# Shaping a nanobody against a TlpA family reductase

A loop tryptophan, just ahead of a cysteine-histidine-proline-cysteine motif, is the landmark of this site on a TlpA family protein disulfide reductase from Carboxylicivirga. The binder is a nanobody of 113 residues.

Target sequence: MLAQEVENITISQLKERVAAGADTLYVINFWATWCHPCVEELPIFESDEVQQLGSNLKVLLVSLDFKSQKEKQLLPFLSKRQIKPEVVLLDERNPNEWIDKIDATWSGAIPATVVYHQKKKAFHEGEMDVPSLLELISNVQ

Starting nanobody: DVQLQASGGGSVQAGGSLRLSCVASQNIDLFPFLGWYRQVPGSQRERVALIWDDSPLYAGSVEGRFTISRDNAKNSIYLQMNNLKPEDSAVYYCRAQGEYDYWGQGTQVTVSS

Modelled complex:
């Protein structure tokens, strides 16, 4: 199995990726290995129902694990669980600045999911299932 | 399984100070996120102050006036509130998020002009 490489990313870099993605439907999930409901919901992003939405779907899993625990905790977790969507590690020092850049209503708690399509955005805080994720995605199509 | 007990609210005149306390029933080192939030009736709960990765952060409206801290020996989180304003009046809730997400019951802060 290939070792997973996890890029460190800022929120500005994340938003640049979204802006460059043209017609891409971005499903962006904020999670951490220590967060039980985050881990429980991870399979919904690879579900057949979500993957059938089209060829322009991009799932991005943004980890809030500490940078110091990347090699000891995050990378082994991804390998053991065979996580297929791209994972990046959030590299931000001031949560008050980046949390609001995602959504002004976000309390900072995880899991949280934001979807972007073209110039539309929808945000959800809390654990989801497949029907609720599909509903969130419908708000940007 | 984890209980958070918030206390220290009360009534003060504008310009006054209060110190909120939140005592956890378990070791607070287990929680990567610790924080204080506030809510006015009819509004959504808003972030006031957080500790994430040992770094404190503050909402812009309270920066320079409020200080979040913790005392691991007492399993406690504090919010020192100085130079209070009438718009700081709210129920204040402590929060601890680790494996699961826990909230205290709230403590009322009332600031009169």
């Amino acid at each position: 199995m290939l070792a997973q490489e996890v890029e460190n990313i800022t929120i500005s870099q994340l938003k640049e990726r979204v802006a460059a993605g043209a017609d891409t439907l971005y499903v962006i999930n904020f999670w951490a290995t220590w967060c039980h409901p985050c881990v429980e919901e991870l399979p919904i992003f690879e579900s057949d129902e979500v993957q059938q939405l089209g060829s322009n779907l991009k799932v991005l899993l943004v980890s809030l694990d500490f940078k110091s625990q990347k090699e000891k905790q995050l990378l082994p977790f991804l390998s053991k669980r065979q996580i297929k969507p791209e994972v990046v590690l959030l590299d931000e020092r001031n949560p008050n600045e980046w949390i609001d850049k995602i959504d002004a209503t976000w309390s900072g708690a995880i899991p949280a999911t934001v979807v972007y399509h073209q110039k539309k955005k929808a945000f959800h805080e809390g654990e989801m299932d497949v029907p609720s994720l599909l509903e969130l995605i419908s708000n940007v199509q | 399984d984890v209980q958070l007990q918030a206390s220290g609210g009360g009534s003060v005149q504008a310009g006054g100070s209060l110190r909120l306390s939140c005592v956890a029933s378990q070791n607070i080192d287990l929680f990567p996120f610790l924080g204080w939030y506030r809510q006015v009736p009819g509004s959504q709960r808003e972030r006031v102050a957080l500790i994430w990765d040992d770094s404190p952060l503050y909402a812009g409206s309270v920066e320079g006036r409020f200080t979040i801290s913790r005392d691991n020996a007492k399993n406690s989180i504090y919010l020192q509130m100085n130079n209070l304003k009438p718009e700081d009046s709210a129920v204040y809730y402590c929060r601890a998020q680790g494996e699961y997400d826990y909230w205290g019951q709230g403590t009322q802060v009332t600031v009169s002009s």

All structures and changes in binding described here are computed, and none has been checked by measurement. Numbering runs sequentially along each chain, without an antibody scheme.

At the start, binder P32 in CDR1 rests on that tryptophan, target W34. CDR2 meets target F66 and N94 to N96, CDR3 reaches target H36 and the loop from S107 to I110, and framework residues Y37 and R47 also touch target S107. Each step mutates the template, meaning the best design so far, and is compared with it. Mutations always refer to the binder.

## 1. E99→D/Y100→A

Both CDR3 residues lie against target H36 and hydrogen-bond to it, E99 from backbone to backbone. For this variant, the predicted strength of binding shrinks. No reliable pose emerges, and the effect of shortening the acid cannot be separated from that of removing the ring.

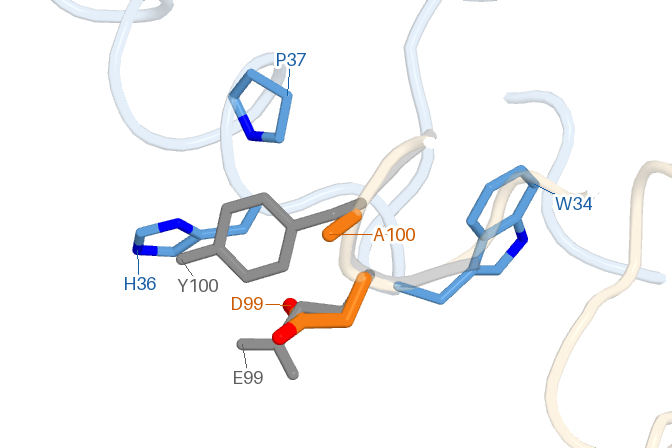
E99→D/Y100→A near target W34, H36 and P37, with old side chains gray, new ones orange and target residues blue. Here and below, any dashes link polar atoms that lie close in one sampled model; the text counts only contacts that most of the models share.

## 2. G98→A/Y100→T

In CDR3, G98 grazes target W34 and C35, while Y100 engages target H36. The variant is expected to keep roughly the affinity of the template, which stays in place.

A98 remains a marginal contact, T100 has no lasting partner, and binder E99 stops packing on target H36. Meanwhile, binder L50 gains target I99, and binder W52 meets target W34 and hydrogen-bonds to the target G108 backbone. These gains may offset the missing tyrosine.

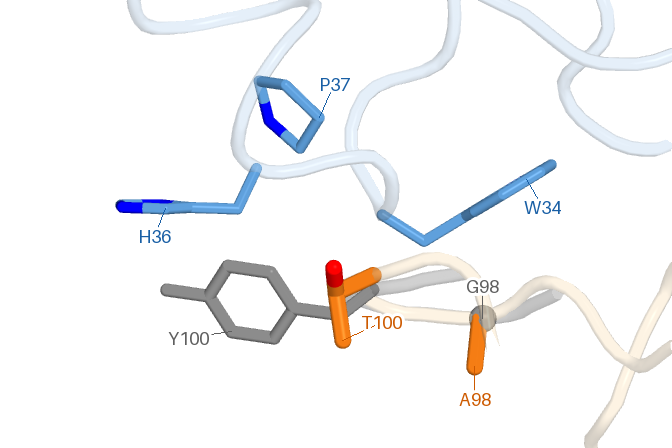
G98→A/Y100→T beside target W34, H36 and P37.

## 3. Q97→M

Q97 in CDR3 sits against target A109 and hydrogen-bonds to the backbone of target I110. In summary, Q97→M is a predicted setback. The new pose is uncertain, but methionine lacks glutamine's polar amide, so loss of that hydrogen bond is a likely cause.

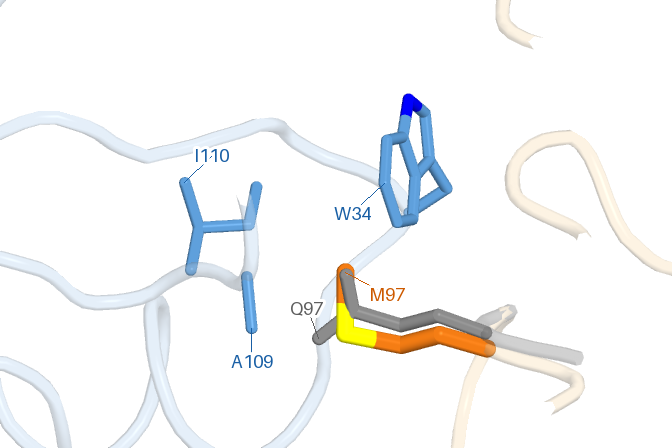
Q97→M with target W34, A109 and I110.

## 4. F33→Y/G98→M

F33 in CDR1 has no stable target contact, and G98 only brushes target W34 and C35. With both mutations in place, modelled binding falls. The variant cannot be placed with confidence. Both residues grow, so crowding at either position is plausible.

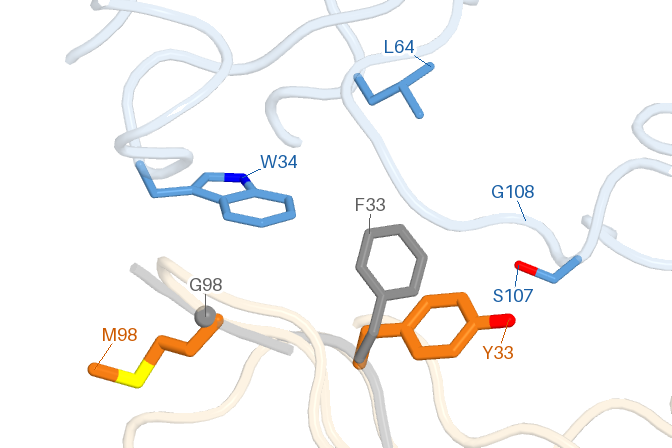
F33→Y/G98→M among target W34, L64, S107 and G108.

## 5. R95→D/Q97→L

R95 in CDR3 forms a salt bridge with target E125, hydrogen-bonds to target S107 and touches target A109. Q97 bonds to the target I110 backbone. For this variant, the computed strength of binding shrinks sharply.

No dependable pose results. Aspartate would face a like charge, and leucine's side chain cannot hydrogen-bond, so both mutations may contribute.

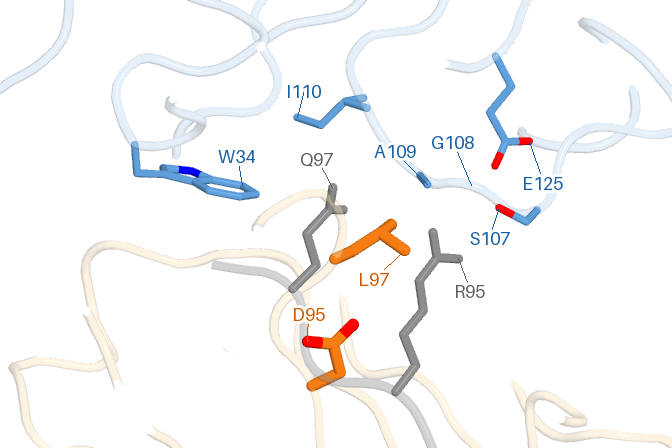
R95→D/Q97→L with target W34, S107 to I110, and E125.

## 6. F33→T/Y100→H

F33 lacks a steady partner, whereas Y100 leans on and bonds to target H36. The variant is predicted to lose much of its affinity. With the pose unresolved, contacts cannot explain the drop or assign it to either mutation.

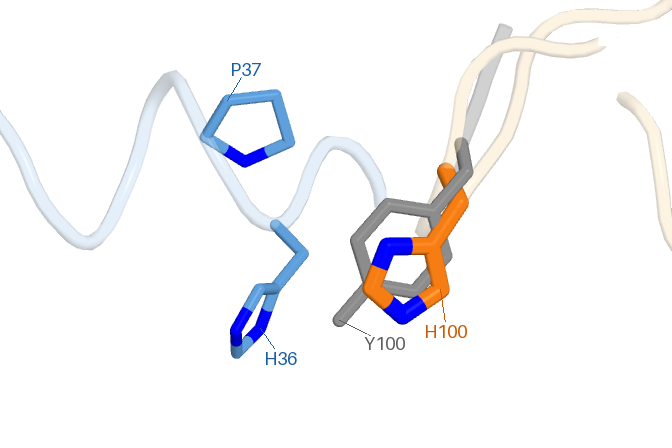
Y100→H beside target H36 and P37.

## 7. R95→F/E99→W

R95 pairs with target E125, and E99 makes its backbone bond to target H36. The computed verdict on this aromatic pair is a setback. The geometry is unclear, but phenylalanine cannot keep the salt bridge, and the bulky tryptophan may add a cost of its own.

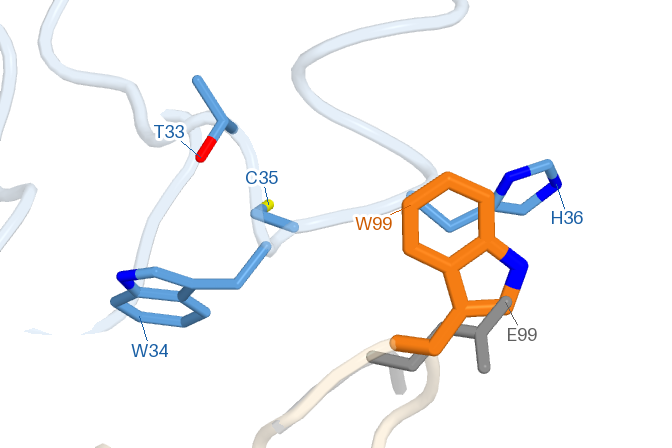
E99→W near target T33, W34, C35 and H36.

## 8. L50→V/R95→N

L50 in CDR2 just reaches target I99, while R95 links target S107 and E125. With these shorter residues in place, predicted binding falls steeply. There is no trustworthy pose. Neutral asparagine gives up the charge pair, a plausible cause, although valine may share the blame.

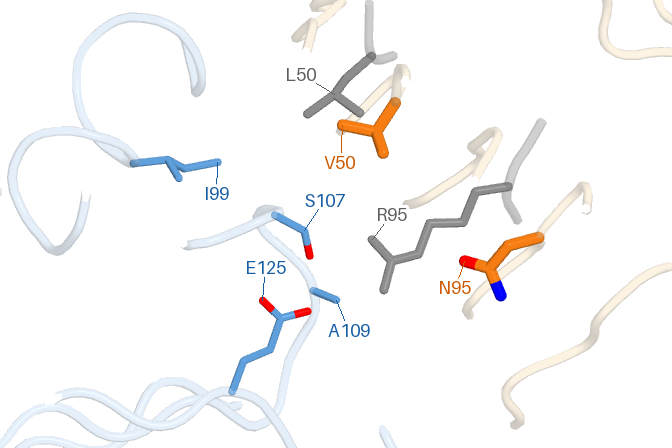
L50→V/R95→N with target I99, S107, A109 and E125.

## 9. Y100→E

Y100, the partner of target H36, now changes alone. For the Y100→E variant, the expected strength of binding shrinks, and the pose is ill defined. Since threonine is tolerated in step 2, ring loss may be only part of the reason. Another negative charge between binder E99 and D101 could unsettle the loop.

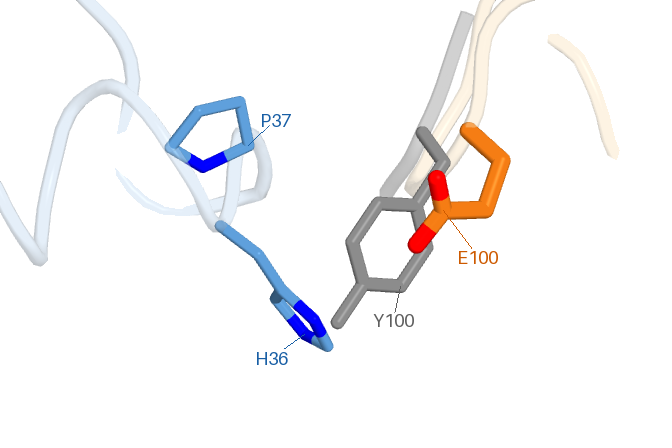
Y100→E next to target H36 and P37.

## 10. L57→H/Y100→T

L57 in CDR2 lies against target N94 and N96, and Y100 against target H36. This variant is expected to lose affinity, and it finds no convincing pose. Step 2 casts suspicion on the histidine, whose ring may fit poorly, but T100 has a different companion there, so the inference is tentative.

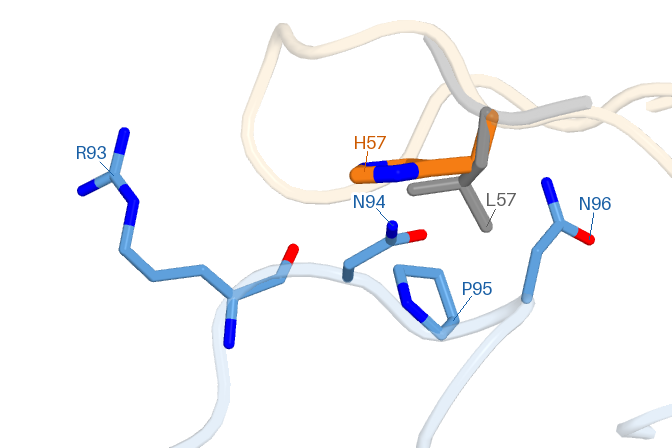
L57→H beside target R93, N94, P95 and N96.

## 11. R95→K

This mutation keeps the positive charge of R95, which contacts target S107, A109 and E125. The prediction amounts to a setback. No firm pose is available, but charge alone appears insufficient. Arginine's longer reach and forked guanidinium group probably let it serve target S107 and E125 at once.

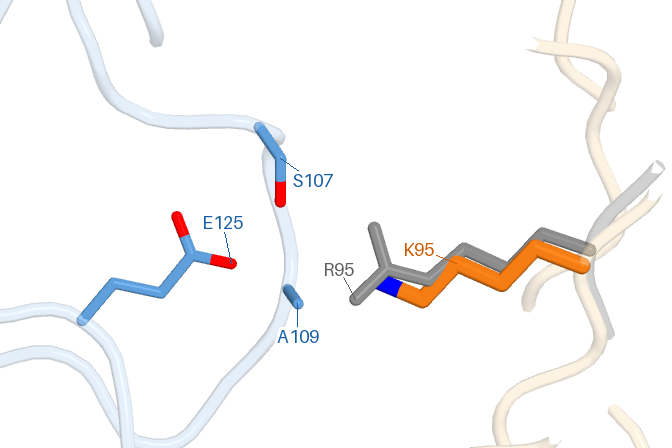
R95→K with target S107, A109 and E125.

## 12. S55→Y/E99→A

S55 in CDR2 makes no persistent contact, while E99 packs against target H36 and bonds to its backbone. With S55→Y/E99→A in place, predicted binding rises, and the variant becomes the template.

Y55 hydrogen-bonds to target R93 and spreads over target R93, N94 and P95. A99 loses the packing but keeps the backbone bond, which needs no glutamate side chain. The ring's new coverage is an attractive explanation, though neither mutation is tested alone.

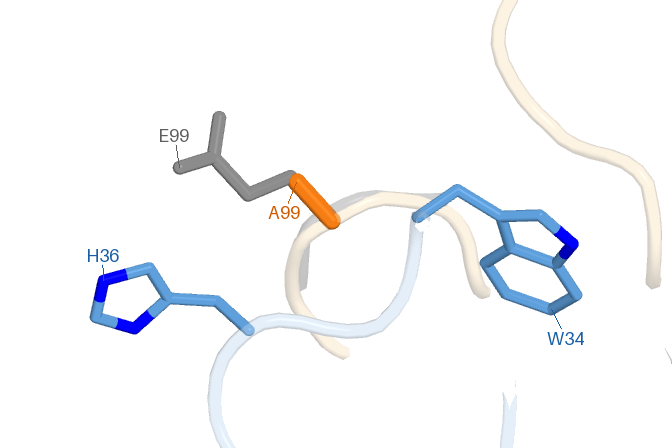
E99→A near target W34 and H36.

## 13. G98→D

In the new template, G98 still skims target W34 and C35. For the G98→D variant, the modelled strength of binding shrinks greatly, and no settled pose remains. Given that alanine is tolerated in step 2, a larger, charged group may be hard to fit beside the target tryptophan.

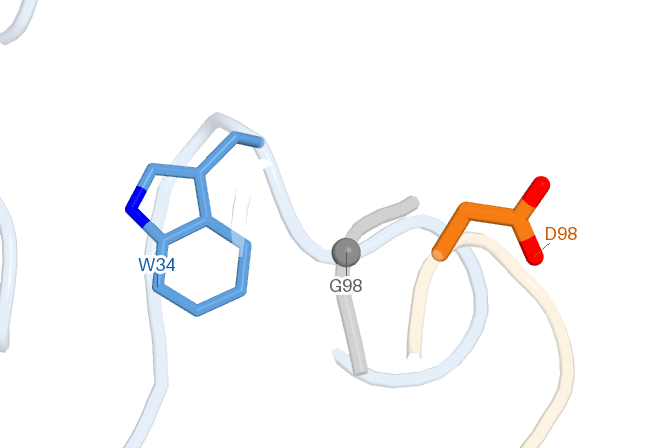
G98→D beside target W34.

## 14. F33→L/W52→F

F33 now rests on target G108, and W52 in CDR2 on target W34, L64, P95 and W98. The variant is predicted to gain affinity, and both mutations are carried forward.

L33 only grazes target G108 and A109, while F52 keeps target L64 and W98. Binder Q97 gains target W34, but binder L50 and Y100 let go of target P95 and P37, respectively. The contacts do not readily explain the gain; perhaps smaller hydrophobic residues fit with less strain.

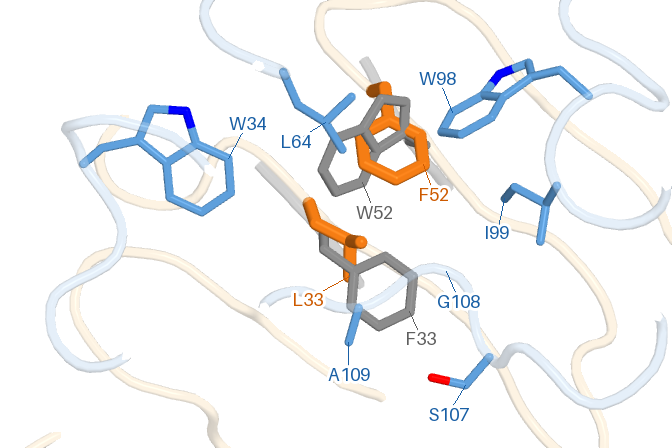
F33→L/W52→F among target W34, L64, W98, G108 and A109.

## 15. G98→L

G98, lightly touching target W34 and C35, receives a hydrophobic side chain. The computed result is a large setback, with no credible pose. Leucine, aspartate and methionine all appear here in losing variants, which points to size more than charge.

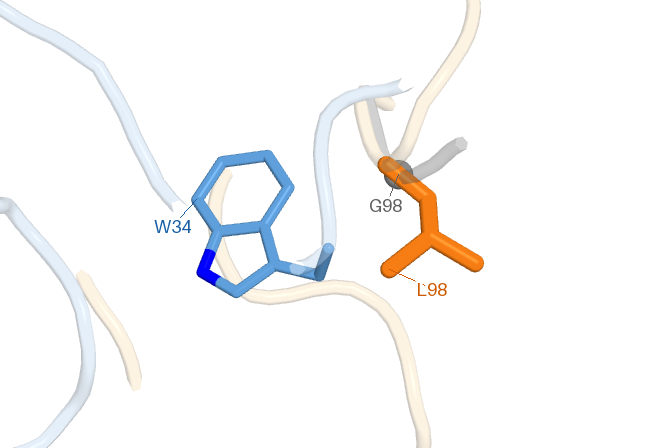
G98→L near target W34, with the variant laid onto the template's pose.

## 16. L33→N/A99→G

L33 sits at the edge of target G108 and A109, and A99 holds the backbone bond to target H36. With this pair in place, expected binding falls.

N33 gains a hydrogen bond to the target G108 backbone, but G99 loses its own and merely brushes target W34, H36 and P37. Glycine may loosen CDR3, or asparagine's new bond may not repay the cost of shedding water.

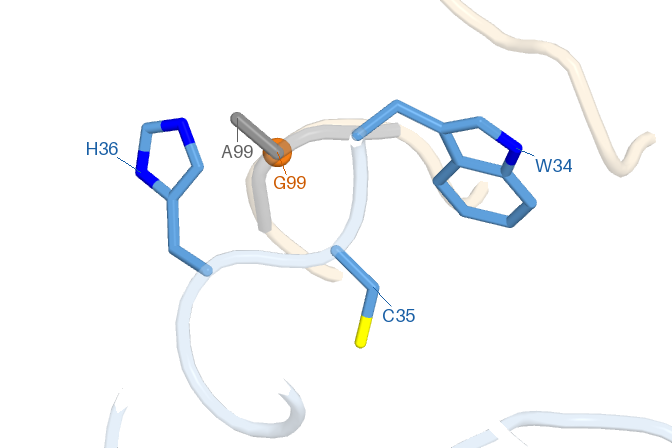
A99→G with target W34, C35 and H36.

## 17. L57→A

L57 presses on target P95 and N96 in this template. For the L57→A variant, the predicted strength of binding grows greatly, making it the new template.

A57 still touches target P95. Binder R47 gains a hydrogen bond to target N96, and binder L33 and L50 settle onto target G108 and P95, respectively, although binder Q97 leaves target W34. Trimming the side chain probably lets the surrounding surface seat more closely.

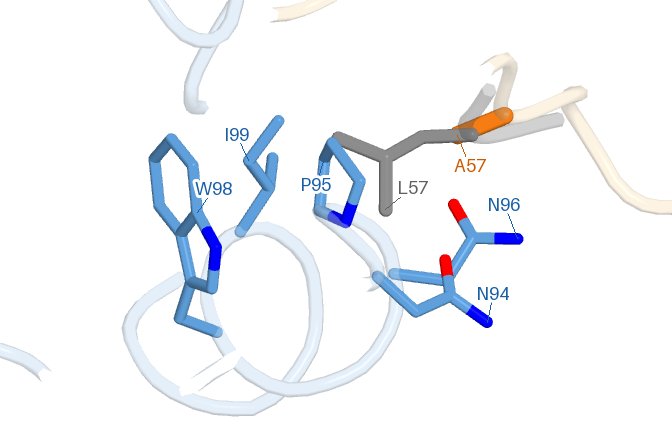
L57→A with target N94, P95, N96, W98 and I99.

## 18. A57→I

A57 meets target P95 with only a methyl group for a side chain. The A57→I variant is expected to lose a great deal of affinity, so alanine stays.

I57 reaches target P95, W98 and I99, and binder Q97 regains target W34, but the contacts just won by binder L33, R47 and L50 disappear. Isoleucine seems to act as a wedge, improving its own packing at the expense of the wider interface.

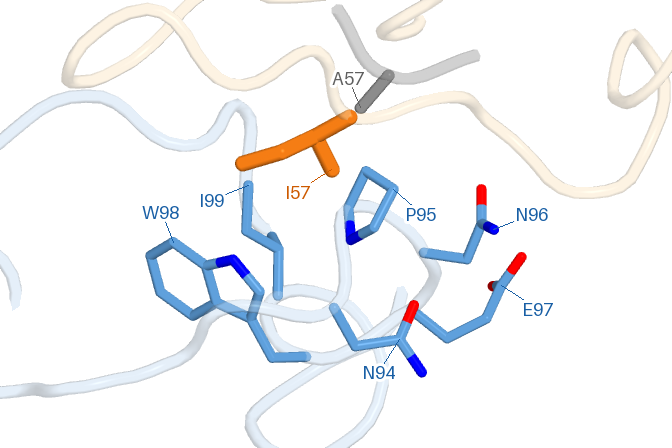
A57→I alongside target N94 to I99.

## The final design

The best design comes from step 17. It carries F33→L/W52→F/S55→Y/L57→A/E99→A, has a confidently modelled interface, and is predicted to bind far better than the starting nanobody.

Final sequence: DVQLQASGGGSVQAGGSLRLSCVASQNIDLFPLLGWYRQVPGSQRERVALIFDDYPAYAGSVEGRFTISRDNAKNSIYLQMNNLKPEDSAVYYCRAQGAYDYWGQGTQVTVSS

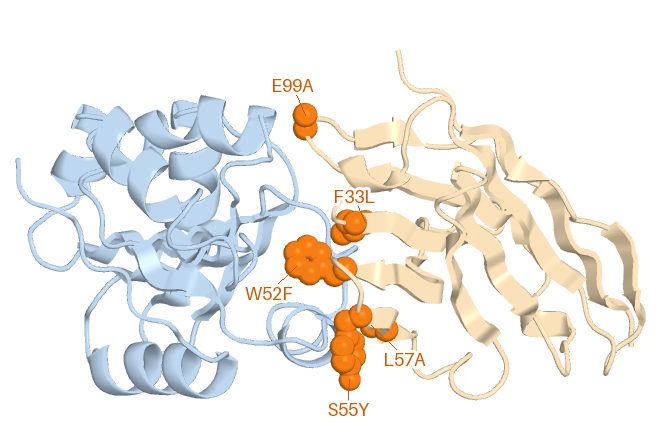
The whole final complex, with the target pale blue, the binder pale orange and side chains that differ from the start as orange spheres.

## What this target wants

In CDR3, the predictions favor precise polar contacts: arginine at 95 for target S107 and E125, and glutamine at 97 for the target I110 backbone. Alanine at 99 suffices for the backbone bond to target H36. Tyrosine at 100 also engages that histidine, although one variant manages without it. Framework Y37 bonds to target S107, and framework R47 to target N96 and D100, but neither is varied.

Across CDR1 and CDR2, the predictions favor well-sized hydrophobic and aromatic groups. Binder F52 nestles among target W34, L64, F66 and W98, binder P32 adjoins that patch, binder L33 covers target G108, and binder Y55 lies over target R93 to P95. The support for F52, L33 and Y55 comes from paired mutations, whereas single mutations establish the preference for a small residue, alanine, at binder position 57.

The changes to avoid in the binder, by these predictions, are bulk at 57 or 98, replacement of Q97, an acid at 100, and replacement of R95, even by lysine. A side chain that touches more of the target can still cost its neighbors their contacts, so each choice is best judged across the whole interface.